The target is the phosphatidylglycerol/phosphatidylinositol transfer protein of Kluyveromyces lactis: NKPIPGDSPLLQCDVDQSQSLDVTQVNLVPNPPQRGENLTIAAAGVLQTTIEEGAYIDIEVRLGYIKLISQTYDLCEQLEENDIDGLKCPIEEGVYELNKIVEIPSEVPPGKYSVIARAYNVDDEQITCLTGEVIFPAY

The starting design is a minibinder of 91 residues: NNHTFKGLEGPAFRRMFRQVERALLRMFDRGMLDDFIDEFQRRERERRGEAPRGRSSRRERRRLVRRIARALAEFLYRARFDVPEDFFANN

This is the structural model for those sequences.
């Protein structure tokens, strides 16, 4: 795995494969994320191949050894369902930035949370692989 | 936002919520969440200015775990694709 530039726990995975999205920066504010506080996620990347209808994302999130979620999403459907203006498939190659604020609930149980997300285009060529760990301490 | 359909009533969120809920209830049944629930409830009572109380019933604690699961699932769902709509504003 290879660290992604910026202040975040994210790493690029599957680095021996060609990936069409180069994630060039991720900053989390605060880092580490804090229960009951807003988390700002700022990211940037360079897309080298158009993302087509039929692209998909496999996501797995664990708490310790326990699998919390394991899902595959249609990328383009989810972009549309979440009303993300200006980001509709096909997504043309180019430079992209993202800036988002999410609230972390105070209800987050303690432990080591790990995520792995793999995105693939319609032809199964990998767009990106991202992984990371965040620890929420016990009280 | 995910709801024109807000996402939170859509099938993708419901699948995520059910997975998180199942996992957290399994942890609860194994006693893995007891200390966290005790501390969470203690902090909530303190914040509201309420007197200390003993451990709530198992039924009440299990209901709380379902609420925790929903809150966690909502966060995870929003965090996965929730991007600003200004992707051309990056100059």
């Amino acid at each position: 795995n290879k660290p992604i530039p910026g202040d975040s726990p994210l790493l690029q995975c599957d680095v021996d494969q060609s990936q069409s999205l180069d994630v060039t920066q991720v900053n989390l504010v605060p880092n580490p994320p804090q229960r009951g506080e807003n988390l700002t996620i700022a990211a940037a990347g360079v897309l080298q191949t158009t993302i087509e209808e039929g692209a998909y994302i496999d996501i797995e999130v664990r708490l310790g050894y326990i699998k919390l979620i394991s899902q595959t999403y249609d990328l383009c459907e989810q972009l549309e369902e979440n009303d993300i203006d200006g980001l509709k498939c096909p997504i043309e190659e180019g430079v992209y930035e993202l800036n988002k604020i999410v609230e972390i609930p105070s209800e987050v149980p303690p432990g080591k949370y790990s995520v792995i997300a793999r995105a693939y285009n319609v032809d199964d060529e990998q767009i990106t692989c991202l992984t990371g760990e965040v620890i929420f301490p016990a009280y | 936002n995910n709801h024109t359909f807000k996402g939170l009533e859509g099938p993708a969120f419901r699948r995520m919520f059910r997975q998180v809920e199942r996992a957290l209830l399994r942890m609860f049944d194994r006693g893995m969440l007891d200390d966290f629930i005790d501390e969470f409830q203690r902090r909530e009572r303190e914040r509201r200015g309420e007197a200390p109380r003993g451990r709530s019933s198992r039924r009440e604690r299990r209901r709380l775990v379902r609420r925790i699961a929903r809150a966690l699932a909502e966060f995870l769902y929003r965090a996965r694709f929730d991007v600003p709509e200004d992707f051309f504003a990056n100059n």

The site combines nonpolar strand residues of the target, including Leu68, Ile69 and Leu98, with a helix bearing Gln78 and a loop running from Pro105 to Pro109. Binder helix 1 lies along target Leu68 to Tyr73, helix 2 meets target Glu107 to Pro110 and Tyr139, and helix 3 reaches from the loop towards target Gln78 and Lys100. All structures and outcomes described here are computed, and no affinity has been measured. Each design is compared with the parent sequence, the best one found up to that point.

The first design is N1Y+R43I. Binder Asn1 has no stable contact, while Arg43 in helix 2 rests against target Tyr139. Predicted affinity is slightly lower. Ile43 still meets Tyr139, but the pose shifts and binder Arg80 leaves target Tyr73; neither replacement can be singled out as the cause.

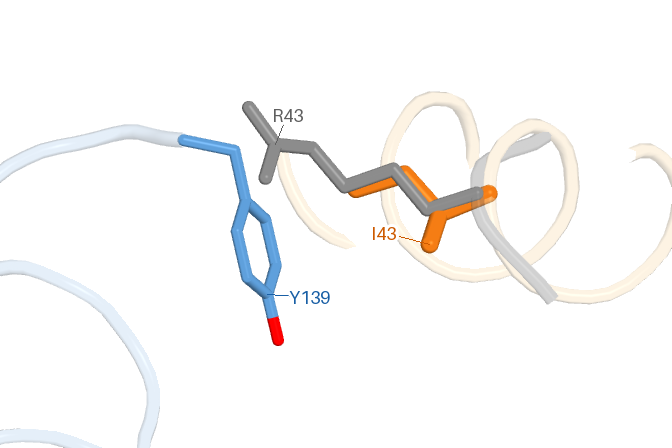
R43I beside target Tyr139, with the old side chain gray, the new one orange and target residues blue. Throughout, dashed lines are the polar contacts of just the one model drawn; only those that persist from model to model count as bonds in the text.

Q19Y+M32I alters binder Gln19, which lies against target Ile69 and hydrogen-bonds to the Ser70 backbone, and Met32, which contacts target Ile66. The pair is predicted to impair binding severely. No reliable pose emerges, so crowding of the target strand by the bulky tyrosine is only a conjecture.

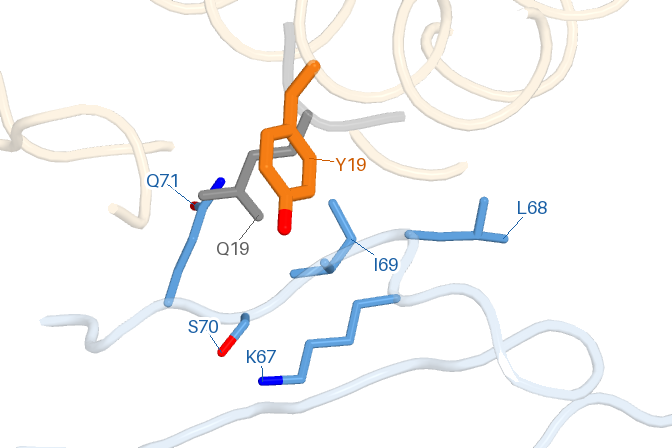
Q19Y alongside target Lys67 to Gln71.

L72R changes a helix 3 leucine that grazes target Leu68, Pro105, Val108, Pro109 and Tyr113. This design is far inferior by the score and cannot be placed on the target with confidence. Those surroundings are largely nonpolar and would probably offer arginine little compensation for shedding its water.

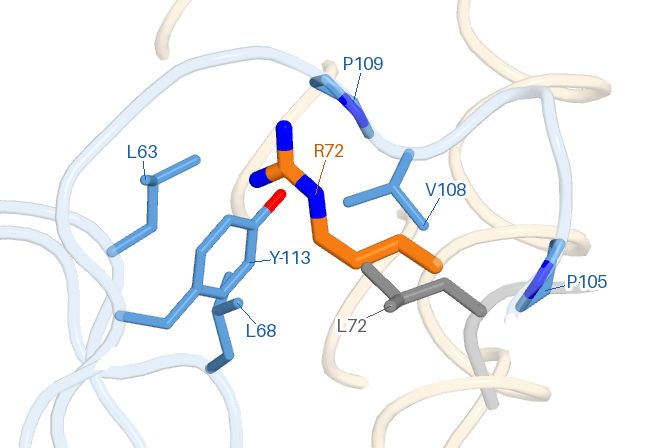
L72R among target Leu68, Pro105, Val108, Pro109 and Tyr113.

F75N+P84L+E85R also falls in helix 3, where Phe75 contacts target Val102, Ile104 and Pro105, and Pro84 and Glu85 lack consistent partners. It outperforms the parent sequence in silico and takes its place. In a shifted pose, Asn75 retains target Pro105, Leu84 reaches target Gln78 and Leu79, and Arg85 forms a salt bridge with target Asp85, although it also approaches the like charge of target Lys100. Removing proline may steady the helix while adding nonpolar contact, but the individual contributions are unresolved.

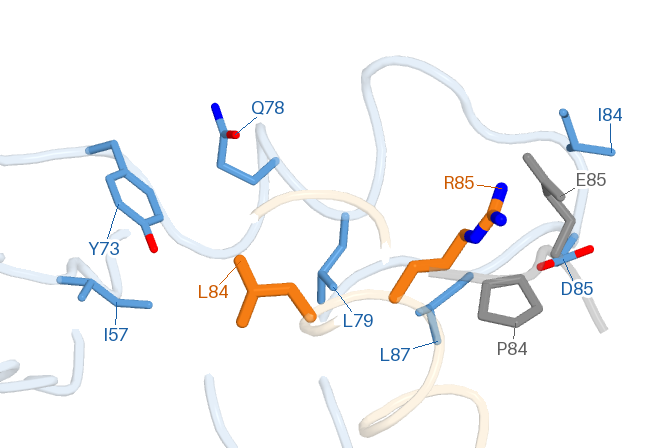
E85R and P84L near target Gln78, Leu79 and Asp85, with the old binder superposed on the new pose.

M16D places a carboxylate in helix 1, where methionine touches target Ile69. The replacement is predicted to be advantageous and is carried forward. Asp16 keeps that contact and both packs against and hydrogen-bonds to target Tyr73. The tyrosine hydroxyl is a good donor for a carboxylate, which plausibly explains the gain.

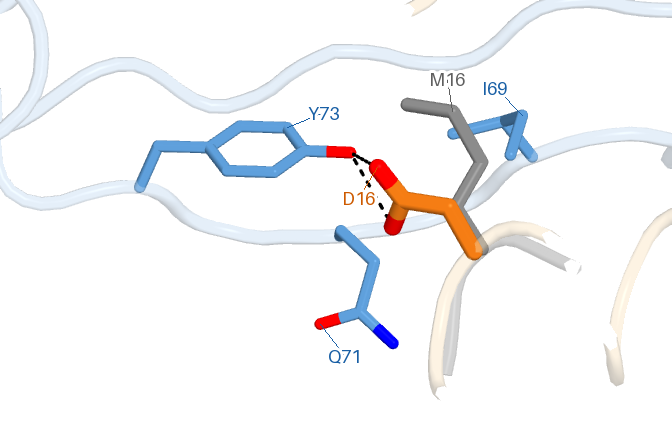
M16D with target Ile69, Gln71 and Tyr73.

L84F+R85I+N90S involves binder Leu84, now against target Leu75 and Gln78; Arg85, paired with target Asp83 and Asp85; and Asn90, whose backbone bonds to that of target Glu97. Predicted affinity is much lower. The binder moves, bringing Phe84 to target Ile57 and Leu75, Ile85 to target Ile84, Leu98 and Lys100, and Ser90 to the target strand around Gly45. These contacts apparently cannot offset the lost salt bridges and the contacts that helix 1 gives up at target Leu68.

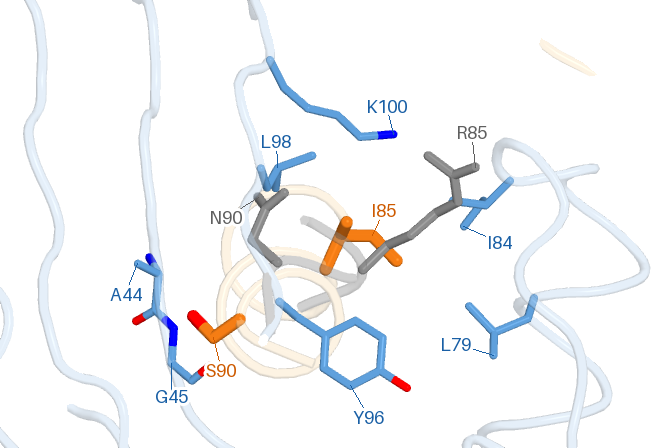
N90S and R85I near target Ala44, Gly45, Ile84 and Leu98, with the old binder superposed on the new pose.

Q19T shortens the binder glutamine that bonds to the target Ser70 backbone and now touches Gln71. The design underperforms in silico. Thr19 settles against target Leu68, while binder Val20 loses its backbone hydrogen bond to that residue. Threonine is probably too short to reproduce the polar contact of glutamine.

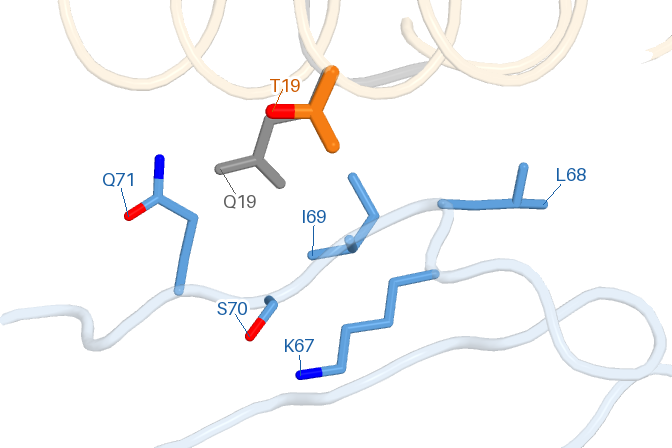
Q19T alongside target Lys67 to Gln71.

In R26K+F36V, binder Arg26 has no regular partner, whereas Phe36 in helix 2 covers target Glu107 to Pro110 and Tyr139. The pair is predicted to be tolerated, with essentially no change, and is not adopted. Val36 keeps only Pro110 and Tyr139. Either the full ring is dispensable or new contacts between the binder's N-terminal loop and target Asn82 to Ile84 compensate.

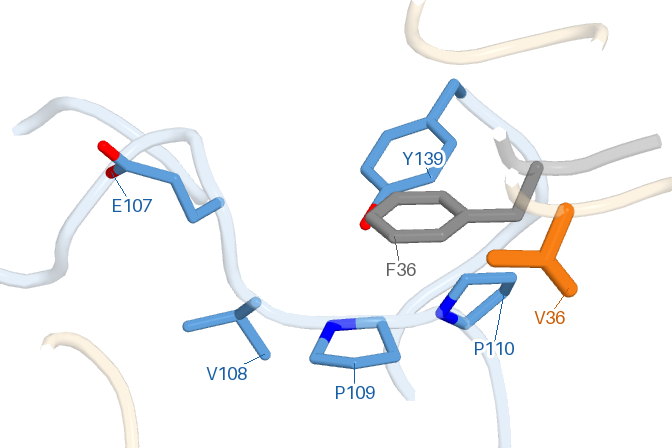
F36V facing target Glu107 to Pro110 and Tyr139.

G7I+E39W enlarges binder Gly7, a loop residue just within reach of target Glu81 and Asn82, and Glu39, which adjoins target Tyr139. Together they are predicted to impair binding. Ile7 now packs against both neighbours and Trp39 retains Tyr139, but binder Arg43 loses that tyrosine and binder Tyr77 its hydrogen bond to target Glu81. The added bulk may displace existing interactions.

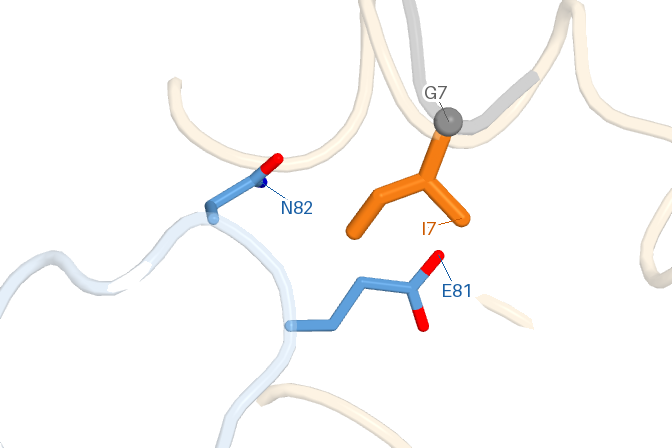
G7I next to target Glu81 and Asn82.

Y77M+R80T+F81R changes a cluster on helix 3. Tyr77 bonds to target Glu81, Arg80 contacts target Ile59, Tyr73 and Gln78, and Phe81 lies against target Glu81 and Asn82. The design underperforms by a wide margin in silico. Met77 and Arg81 only skim the target, Thr80 has no lasting contact, and the pose shifts, suggesting that the cluster as a whole helps to seat the helix.

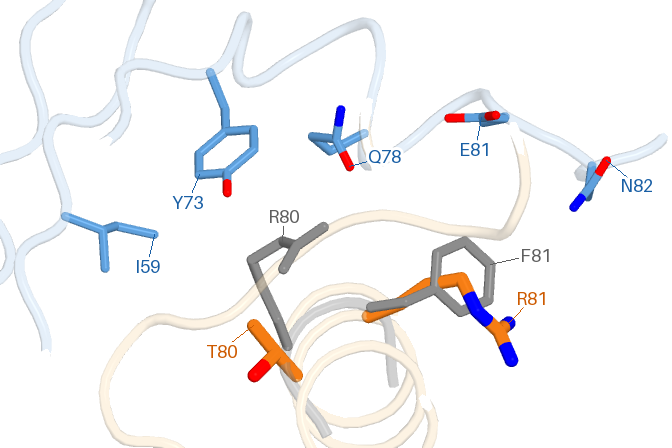
F81R and R80T near target Ile59, Tyr73, Gln78, Glu81 and Asn82.

H3Y modifies the binder's N-terminal loop, where histidine brushes target Asn82 and Ile84. Predicted affinity is about the same, and the parent sequence stands. Tyr3 packs along target Asn82 to Ile84, but binder Tyr77 and Phe81 lose target Glu81, so gains and losses may cancel.

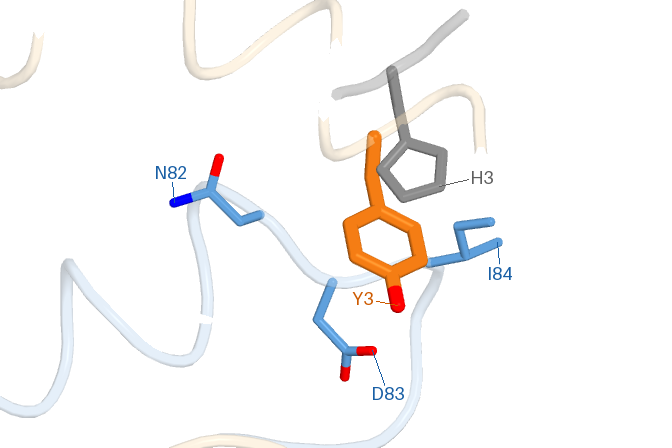
H3Y against target Asn82, Asp83 and Ile84.

At the binder's other end, N91L replaces an asparagine that bonds to the target Val95 backbone and touches Tyr96. The result is slightly inferior by the score. Leu91 spreads over target Val95 to Glu97, but its side chain cannot form a hydrogen bond, which may account for the small cost.

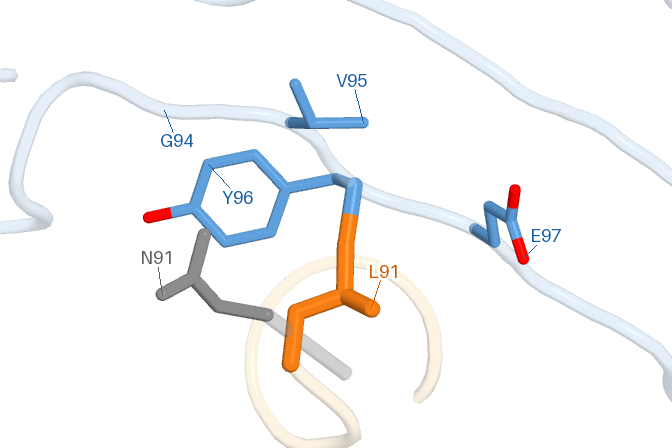
N91L along target Gly94 to Glu97.

N90W changes the adjacent binder residue, which pairs backbone to backbone with target Glu97. It is predicted to be damaging. The pairing disappears, and Trp90 makes only a glancing contact with target Asp85. Since the lost bond belongs to the main chain, the large ring probably acts by repositioning the tail.

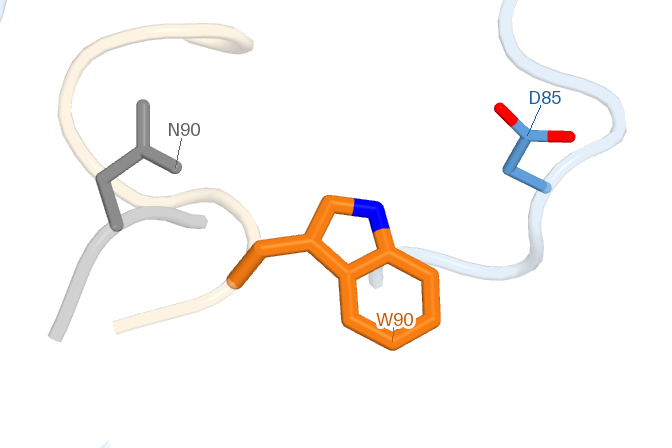
N90W near target Asp85, with the old binder superposed on the new pose.

M32E+R80I alters binder Met32, by now without a stable contact, and Arg80, which lies against target Ile59 and Tyr73 and bonds to Gln78. The pair is predicted to improve binding and enters the parent sequence. Glu32 remains unengaged and Ile80 keeps only Ile59, yet binder Leu24, Leu72 and Leu76 gain target Pro109, Tyr113 and Val61, respectively. A compact nonpolar residue at position 80 may allow closer packing that outweighs the lost hydrogen bonds, although a role for Glu32 cannot be excluded.

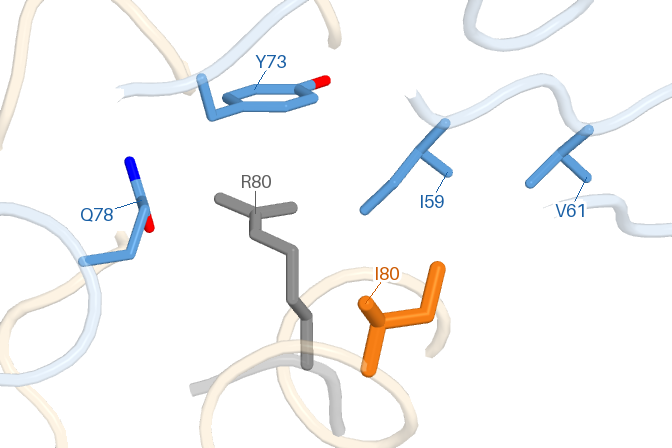
R80I among target Ile59, Val61, Tyr73 and Gln78.

D16M+I80R+L84P restores three starting residues. In the parent sequence, Asp16 touches target Ile69 and bonds to Tyr73, Ile80 meets target Ile59, and Leu84 contacts target Leu75 and Leu79. Predicted affinity is far lower. Arg80 recovers target Tyr73 and Gln78, but Met16 lacks the hydrogen bond and Pro84 hardly reaches the target helix. This agrees with the isolated benefit of Asp16 and suggests, without separating them, that Ile80 or Leu84 also contributes.

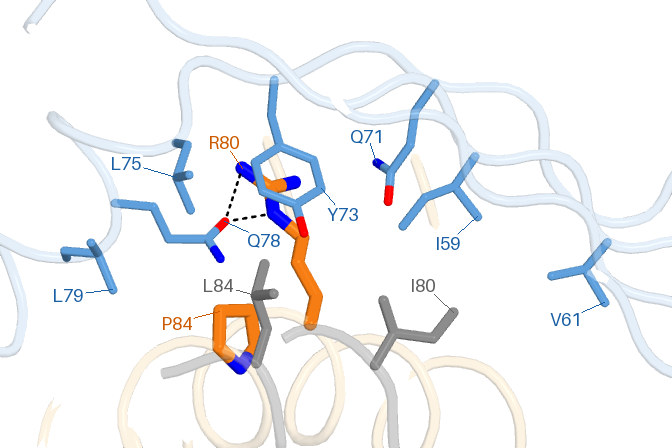
I80R and L84P near target Ile59, Tyr73, Leu75, Gln78 and Leu79.

The best design overall, far superior to the start by the score and with a confidently predicted interface, carries M16D+M32E+F75N+R80I+P84L+E85R: NNHTFKGLEGPAFRRDFRQVERALLRMFDRGELDDFIDEFQRRERERRGEAPRGRSSRRERRRLVRRIARALAENLYRAIFDVLRDFFANN

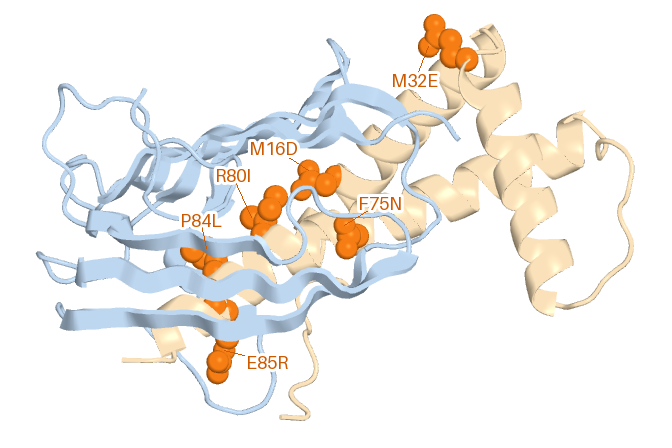
The final complex, with the target pale blue, the binder pale orange and side chains that differ from the start as orange spheres.

The predictions favor a binder whose helix 3 presents nonpolar side chains: Leu72 to target Tyr113, Leu76 to target Val61, Ile80 and Phe81 to target Ile59, and Leu84 to target Leu75 and Leu79. Binder Phe87 and Phe88 extend this surface around target Tyr96, although neither is varied here. The favored polar residues have specific partners, with Asp16 bonding to target Tyr73, Gln19 reaching the target backbone, and Arg85 pairing with target Asp85. Binder Asp82 and Asp86 complement target Lys100, and the tail fares best with asparagines at positions 90 and 91.

The predictions disfavor arginine in the nonpolar surroundings of binder position 72, threonine at 19 and tryptophan at 90. On the less direct evidence of combined replacements, they also argue against proline at 84, removal of the charge at 85, and loss of the aromatic residues at 77 and 81. Extra bulk at the margins of the site brings no predicted gain, even where it adds contacts.